Side-chain swaps in a minibinder against a bacterial PIN domain-containing protein

The target is a bacterial PIN domain-containing protein.

Target sequence: MKIYLDNCCFNRPFDDQLQLRILLESEAKLRIQENIRSGTFELVWSYILDYENSQNPFLERREQIIKWRRYSDKDIEENEEVLNIASMIMKHGIKKLDSLHLACAIEANTDYFLTTDDGVIKKAKYIKNIQIVDPIAFIKEVNI

Starting binder sequence: GKEELIRRFRALRKEAPKEHQANYDELIEGIADGDEERIGYYMLKILKNAYADEEFLERNEDELDSLRRKIFDYLIQ

The predicted pose of the binder on its target:
């Protein structure tokens, strides 16, 4: 099973979210990480993840995210097909950066795109060929 | 089920420092009442305190981790 983690899925929610949601998301992320380390899940990487991580001002956080790159079997670089897919996704009102993430995941033939961005999830019905879910729903669906 | 969770959290409560035991009481009551927001709030408090307590973790980490997973399964069913 190939999975793509939107950049927000690498981060831990803290003080600005409901405590119940924080608990559930934290457990889901721990289980996902366990299955990436064990090789049960194949992690997909991309130049957009590298770009977005590079914008993070916190060195330790950047380094924690980069450690996950080493578990990836596939690293999507910018190419014409990714840009074409992203342009088509943008027509549904999805922002450029999100559309590029999704395009990379689709180009890699990813089964699941995991995100905590409610705006992206709400528009998932317009995106074919990939399942777009939050980490909590993912764990429930794959029963891990 | 909720009965197993309550029993196991009661047992774990006895291992916790007395100043933290009230958080377990609140969690147990939340489980009994099906109050998910109360469960979430006090479970996070318990985890935060427990993972900062090396002596508690040395003795209880496996049980804490098991209960953490079971609370998730209970909440998302």
């Amino acid at each position: 099973m190939k999975i793509y983690l939107d950049n927000c899925c690498f981060n831990r929610p803290f003080d600005d979210q409901l405590q119940l949601r924080i608990l559930l998301e934290s457990e889901a992320k721990l289980r996902i990480q366990e299955n990436i380390r064990s090789g049960t899940f194949e992690l997909v990487w991309s130049y957009i993840l590298d770009y977005e991580n590079s914008q993070n001002p916190f060195l330790e956080r950047r380094e924690q995210i980069i450690k996950w790159r080493r578990y990836s079997d596939k690293d999507i670089e910018e190419n014409e097909e990714v840009l074409n897919i992203a342009s088509m996704i943008m027509k549904h009102g999805i922002k450029k950066l999100d559309s590029l993430h999704l395009a990379c995941a689709i180009e890699a033939n990813t089964d699941y795109f995991l995100t905590t961005d409610d705006g992206v999830i709400k528009k998932a019905k317009y995106i074919k060929n990939i399942q777009i879910v939050d980490p909590i729903a993912f764990i429930k669906e794959v029963n891990i | 089920g909720k009965e197993e969770l309550i029993r196991r959290f009661r047992a774990l409560r006895k291992e916790a420092p007395k100043e933290h035991q009230a958080n377990y009481d609140e969690l147990i009551e939340g489980i009994a009442d099906g109050d998910e927001e109360r469960i979430g709030y006090y479970m996070l408090k318990i985890l935060k305190n427990a993972y900062a307590d090396e002596e508690f973790l040395e003795r209880n980490e496996d049980e804490l981790d098991s209960l953490r997973r079971k609370i998730f399964d209970y909440l998302i069913q």

All structures and outcomes here are computed, so each verdict rests on a predicted interface and none on a laboratory measurement.

The first mutant swaps the binder's Gly40 to Ala. This glycine, in helix 3, only grazes the target's Gln19, Leu20 and Leu23. The predicted classification is affinity-enhancing, and the mutant replaces the starting design as the reference, the best design so far. Ala40 nestles against all three residues, and the binder's Arg68 gains contact with target Leu30. The added methyl group probably fills a small, largely nonpolar gap, and alanine also suits a helix better than glycine does.

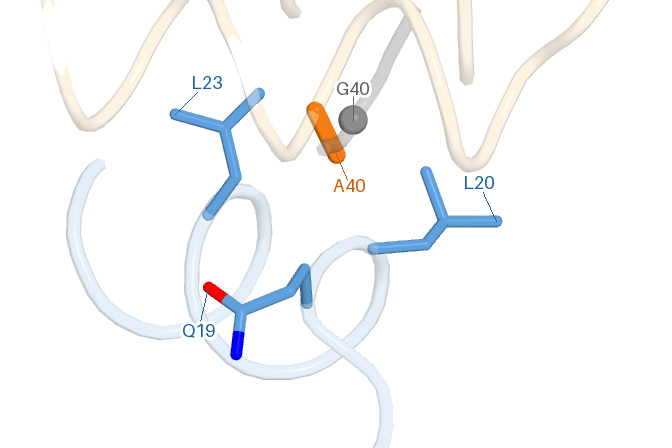
Gly40 to Ala beside target Gln19, Leu20 and Leu23, with the old side chain gray, the new one orange and target residues blue. In every panel, a dashed line is a polar contact in that particular model; the text counts only contacts that most of the models share.

The next mutant combines Phe72 to Tyr and Leu75 to Ser in binder helix 4. Phe72 lies against the target's Leu24, Glu27, Arg31 and Ile139, and Leu75 against its Leu20 and Leu24. In the prediction it behaves as a severely compromised binder and is set aside. No reliable complex emerges. Both swaps bring hydroxyl groups to a mostly nonpolar patch, a plausible cost, though their effects cannot be separated.

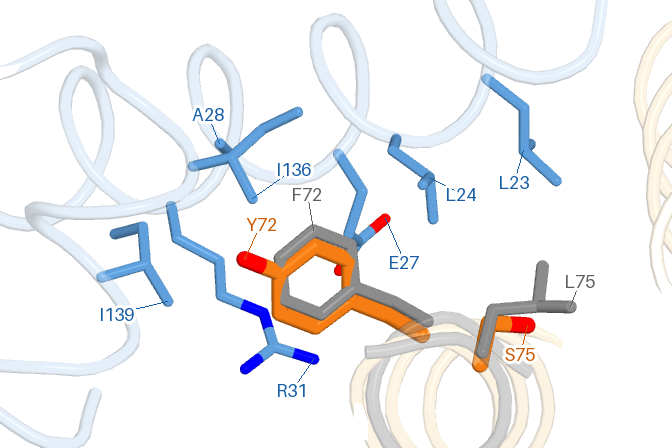
Phe72 to Tyr and Leu75 to Ser, with target Leu23, Leu24, Glu27, Ala28, Arg31, Ile136 and Ile139.

Leu47 to Gly removes a helix 3 side chain that just brushes target Leu23. Benchmarked against the reference, the mutant ranks lower for predicted binding and is dropped. Gly47 makes no lasting contact. So marginal a touch may not explain the loss, and glycine could also loosen the helix.

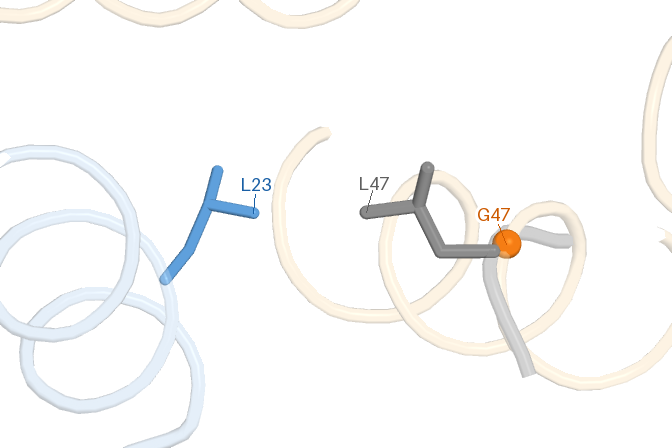
Leu47 to Gly, with target Leu23.

Asp73 to Glu lengthens a helix 4 side chain that forms a salt bridge with target Arg31. With the reference as the baseline, the swap sharply lowers predicted affinity and is not kept. Glu73 hardly reaches the arginine. The charge is unchanged, so the extra methylene seems to put the carboxylate out of position.

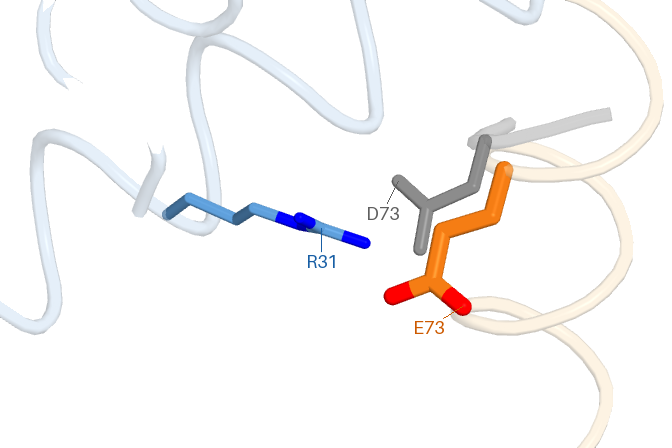
Asp73 to Glu, with target Arg31.

Leu44 to Met, Arg68 to Lys and Leu75 to Trp come together. Leu44, in helix 3, rests on the target's Gln19, Ile22 and Leu23. Arg68, in helix 4, pairs with target Glu27 and touches Leu30, while Leu75 covers the target's Leu20 and Leu24. The swaps leave a much weaker predicted binder, and the reference stands. The mutant cannot be placed with confidence. Each swap preserves charge or hydrophobicity, suggesting that shape matters at one or more of these sites.

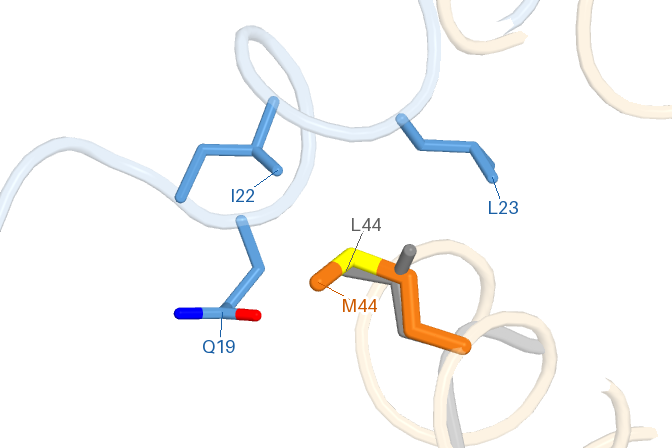
Leu44 to Met, overlaid on the reference pose, with target Gln19, Ile22 and Leu23.

Another mutant returns Ala40 to Gly and adds Leu47 to Val and Arg69 to Asp. Ala40 sits on the target's Gln19, Leu20 and Leu23, and Leu47 skims that same Leu23. Arg69, in helix 4, forms a salt bridge with target Glu34 and hydrogen bonds involving backbone at target Arg31 and Ile144, despite lying against the like-charged Arg31. The computed classification is strongly affinity-reducing, so nothing is retained. Gly40 makes only faint contact, Val47 makes none that persists, and binder Arg68 leaves target Leu30. Asp69 pairs with target Arg31 but approaches the negative Glu27. The new salt bridge apparently cannot offset the combined losses.

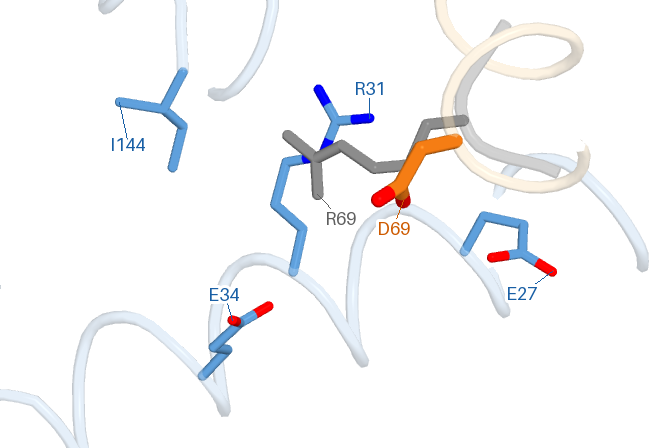
Arg69 to Asp, with target Glu27, Arg31, Glu34 and Ile144.

Tyr42 to His in helix 3 and Glu54 to Pro in helix 4 alter residues with no stable hold on the target. This mutant behaves as an improved binder in the prediction and becomes the reference. Neither new residue engages the target, but binder Glu37 now leans on target Gln19. A subtle repositioning of the helices is possible, although the contacts do not show which swap helps or how.

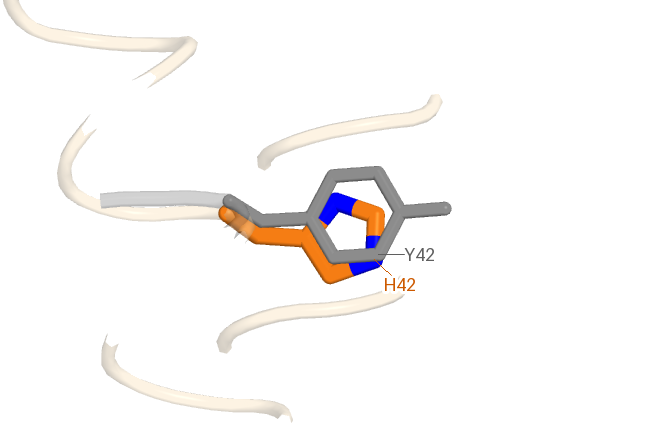
Tyr42 to His, with no target residue near enough to draw.

Glu37 to Ser shortens a helix 3 residue that lies against the target's Leu18 and Gln19 and hydrogen-bonds to the backbone of its Gln19 and Leu20. Against the reference, the mutant ranks far lower for predicted binding and is discarded. Ser37 has no persistent contact, and binder Glu36 loses its touch on target Leu20. The glutamate probably caps the start of a target helix, where exposed backbone NH groups welcome a carboxylate, and serine seems too short to substitute.

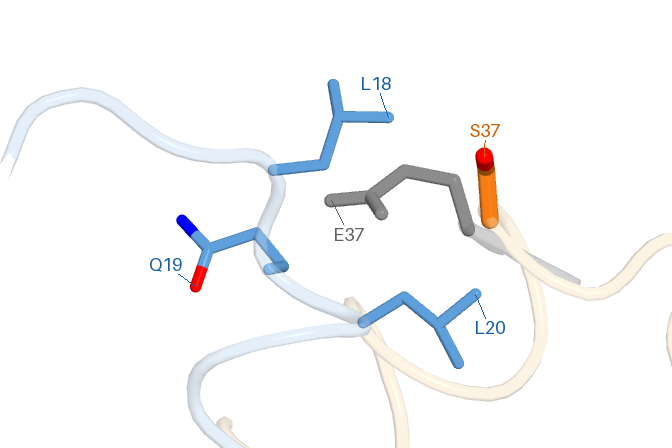
Glu37 to Ser, with target Leu18, Gln19 and Leu20.

Phe72 to Lys replaces the ring lying among the target's Leu24, Glu27, Arg31 and Ile139. Relative to the reference, it greatly lowers computed affinity and is not adopted. No credible binding arrangement is found. A flexible, charged chain is likely a poor substitute for a flat hydrophobic ring, especially beside the target's positive Arg31.

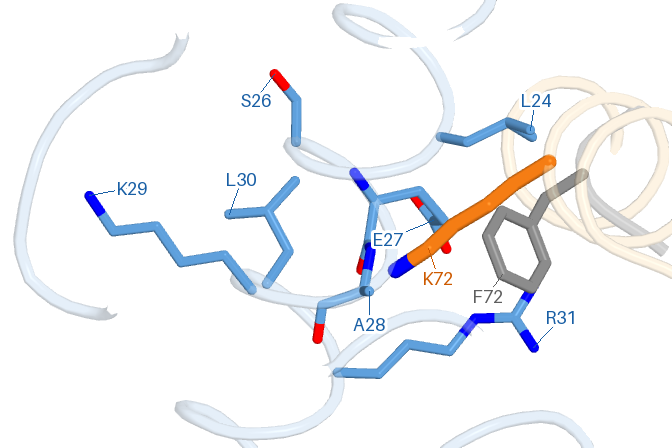
Phe72 to Lys, overlaid on the reference pose, with target Leu24 and Ser26 through Arg31.

Glu37 to Ser returns alongside Ala40 to Tyr and Leu75 to Met. Glu37 grips the target backbone at Gln19 and Leu20, Ala40 fits against target Gln19, Leu20 and Leu23, and Leu75 meets target Leu20 and Leu24. These swaps leave a far weaker predicted binder, and the reference is unchanged. The docking is uncertain. Tyrosine may crowd the space that alanine fills, but the serine is costly even alone, so the other swaps cannot be judged.

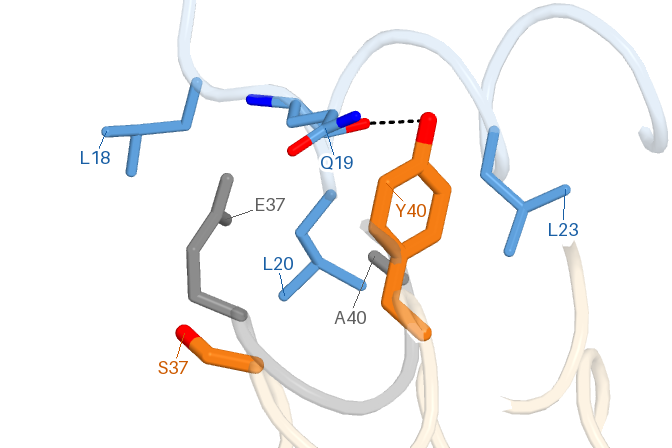
Ala40 to Tyr and Glu37 to Ser, with target Leu18, Gln19, Leu20 and Leu23.

Arg68 to Asn, Arg69 to Trp and Leu75 to Arg all fall in helix 4. The original arginines pair with target Glu27 and Glu34 respectively, and the leucine contacts target Leu20 and Leu24. The mutant is classed as strongly affinity-reducing in the prediction and goes no further. It has no dependable pose. Removing the partners of the target's glutamates while placing a charge against its leucines offers several possible causes.

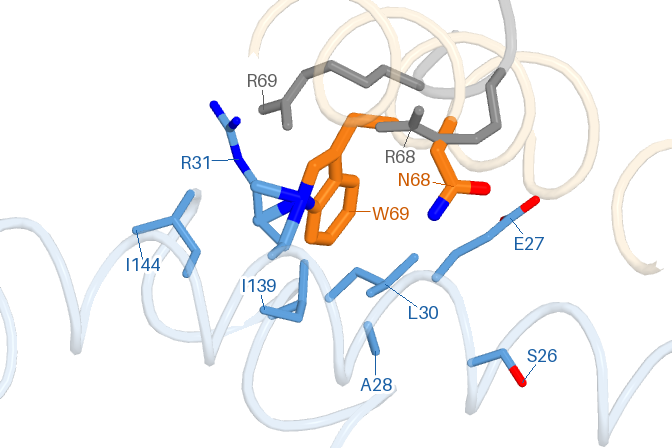
Arg69 to Trp and Arg68 to Asn, with target Ser26, Glu27, Ala28, Leu30, Arg31, Ile139 and Ile144.

The next mutant carries Glu36 to Lys, Leu44 to Asn and Lys70 to Ala. Glu36, in helix 3, touches target Leu20, Leu44 rests on target Gln19, Ile22 and Leu23, and Lys70, in helix 4, has no regular partner on the target. It behaves as a roughly equivalent binder in the prediction, so the reference stays. Lys36 only skims target Leu20, and binder Glu37 loses its contacts with target Leu18 and Gln19. Asn44 still touches target Leu23 and hydrogen-bonds to Gln19, including its backbone. Asparagine resembles leucine in size and branching, and its new bonds may compensate for the lost contacts.

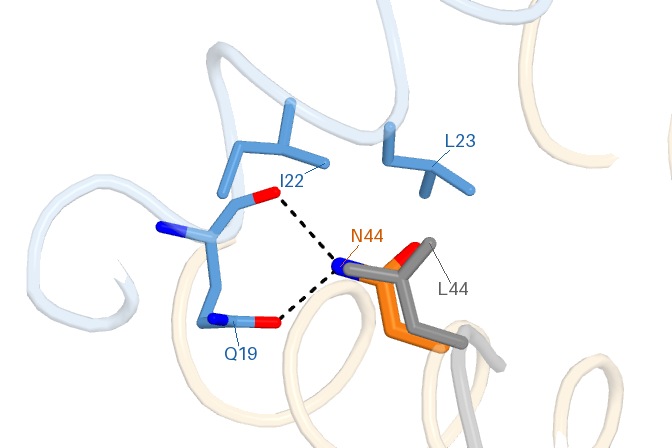
Leu44 to Asn, with target Gln19, Ile22 and Leu23.

Leu44 to Phe and Leu75 to Ala enlarge the side chain on target Gln19, Ile22 and Leu23 and shrink the one on target Leu20 and Leu24. Benchmarked against the reference, the mutant ranks much lower for predicted binding and is left behind. Its position on the target is unresolved. Crowding at 44, a cavity at 75, or both could be responsible.

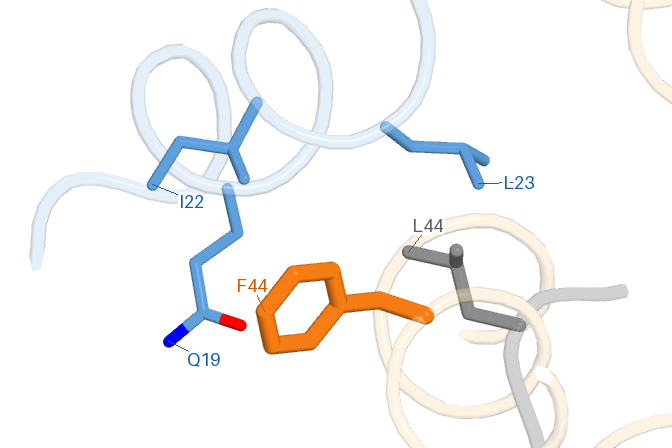
Leu44 to Phe, with target Gln19, Ile22 and Leu23.

Lys18 to Ala and Leu27 to Val, in binder helix 2, accompany Ile76 to Thr near the end of helix 4. Only Ile76 consistently touches the target, at Leu24 and Lys140. With the reference as the baseline, the swaps raise predicted affinity, and all three enter the new reference. Thr76 keeps both contacts and makes a backbone hydrogen bond to target Lys140, as Ile76 does in the starting design. Binder Phe72 also reaches target Ile136. A smaller branched residue may let the helix settle more closely, but no single swap can be credited.

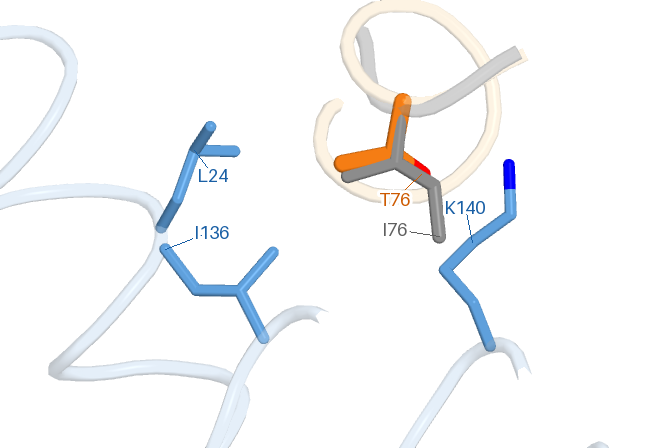
Ile76 to Thr, with target Leu24, Ile136 and Lys140.

Arg68 to Tyr changes the residue that forms a salt bridge with target Glu27. It leaves a much weaker predicted binder and is not carried forward. No trustworthy complex is obtained. Tyrosine cannot supply the positive charge, and its rigid ring may fit poorly where a flexible chain lay.

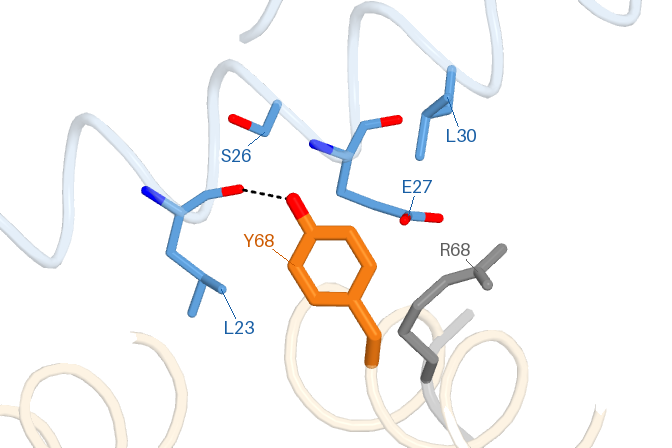
Arg68 to Tyr, with target Leu23, Ser26, Glu27 and Leu30.

Leu44 to Ile and Arg68 to Glu alter the contact with target Gln19, Ile22 and Leu23 and the ion pair with target Glu27. The predicted classification is again strongly affinity-reducing, and the reference holds. The model settles on no convincing pose. Repulsion between binder Glu68 and target Glu27 is a likely cause, though the isoleucine may contribute.

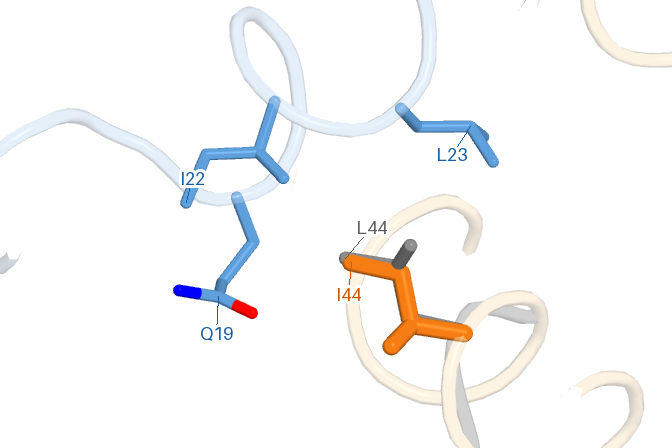
Leu44 to Ile, overlaid on the reference pose, with target Gln19, Ile22 and Leu23.

Leu44 to Ile next joins Arg69 to Gln and Phe72 to Tyr. Leu44 lies on target Gln19, Ile22 and Leu23. Arg69 now pairs with target Glu27 while bonding to Arg31 and Ile144, and Phe72 spans the target's Leu24, Glu27, Arg31, Ile136 and Ile139. The mutant behaves as a badly compromised binder in the prediction and is passed over. Its placement is unreliable. The lost charge, a buried hydroxyl or the shifted branching could each matter.

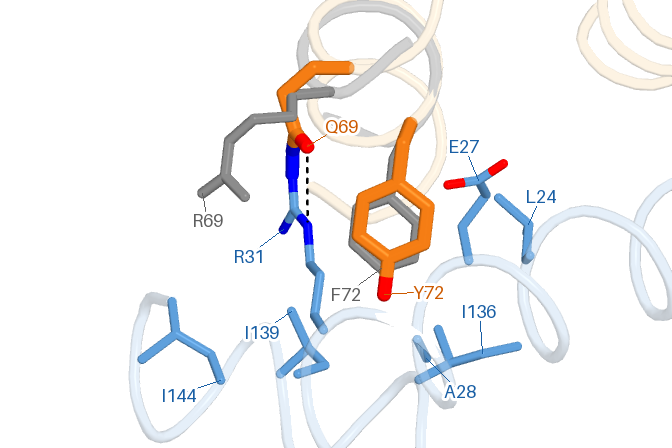
Phe72 to Tyr and Arg69 to Gln, with target Leu24, Glu27, Ala28, Arg31, Ile136, Ile139 and Ile144.

Ala16 to Val in a binder loop, Ile28 to Ala in helix 2 and Lys70 to Ala in helix 4 affect residues without sustained target contact. The mutant ranks about level with the reference for predicted binding and does not replace it. The new residues also stay clear of the target, which probably explains the indifference, although binder Glu37 gains contact with target Leu20.

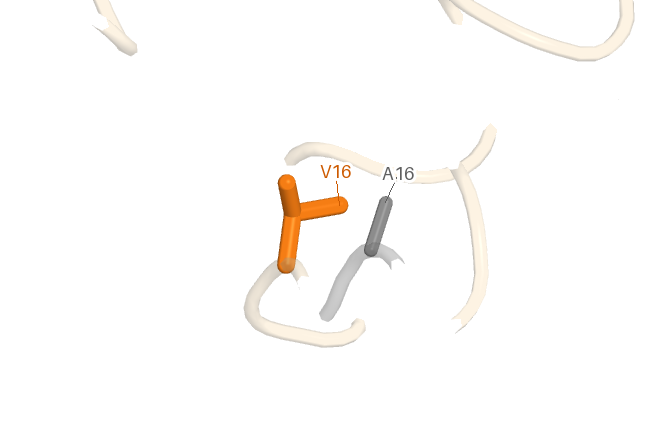
Ala16 to Val, with no target residue within drawing range.

Glu37 to Asp, Met43 to Ala and Leu44 to Phe all lie in helix 3. Glu37 bonds to the target backbone at Gln19 and Leu20, Met43 touches target Leu23, and Leu44 meets target Gln19, Ile22 and Leu23. Compared with the reference, the swaps steeply lower predicted affinity and are not kept. No well-defined complex results. Aspartate may fall short, alanine may leave a gap and phenylalanine may crowd, but none is tested alone.

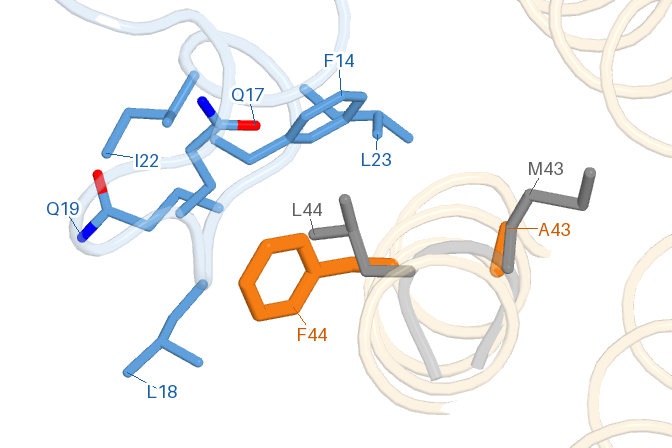
Leu44 to Phe and Met43 to Ala, with target Phe14, Gln17, Leu18, Gln19, Ile22 and Leu23.

The best design overall carries Lys18 to Ala, Leu27 to Val, Gly40 to Ala, Tyr42 to His, Glu54 to Pro and Ile76 to Thr. Its predicted binding ranks far above that of the starting design, and its interface is modelled with confidence.

Final binder sequence: GKEELIRRFRALRKEAPAEHQANYDEVIEGIADGDEERIAYHMLKILKNAYADPEFLERNEDELDSLRRKIFDYLTQ

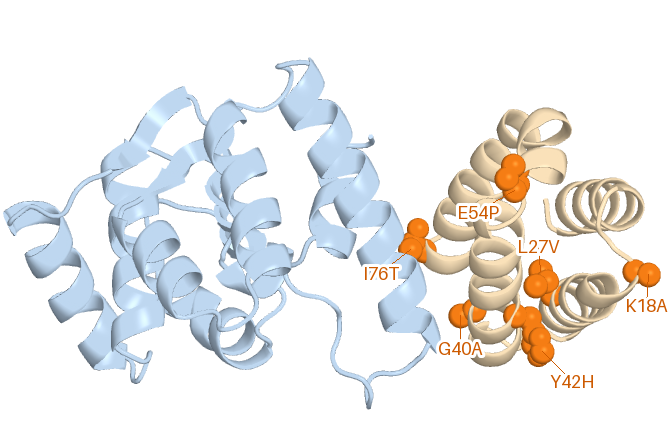
The whole final complex, with the target pale blue, the binder pale orange and side chains that differ from the start as orange spheres.

Against this target, the predictions favor binder helices 3 and 4 laid across the nonpolar patch of target Leu20, Leu23 and Leu24, with well-placed charges around it. In helix 3 they favor glutamate at 37, reaching the backbone of target Gln19 and Leu20, and alanine over glycine at 40. Leucine suits 44, with asparagine tolerated in one combination, and leucine is preferred to glycine at 47. The binder's Glu36, Tyr41 and Met43 complete this face but are not tested individually.

In helix 4 the predictions favor arginine at 68 and 69 near target Glu27, phenylalanine at 72 against target Leu24, Ile136 and Ile139, and aspartate at 73 for target Arg31. Leucine at 75 and threonine at 76 finish the contact. Every mutant altering 69 or 75 fares much worse, though always with other swaps present. The clearest changes to avoid are shortening Glu37 to serine, replacing Arg68 with tyrosine, putting lysine at 72 and lengthening Asp73, since each alone brings a large predicted loss.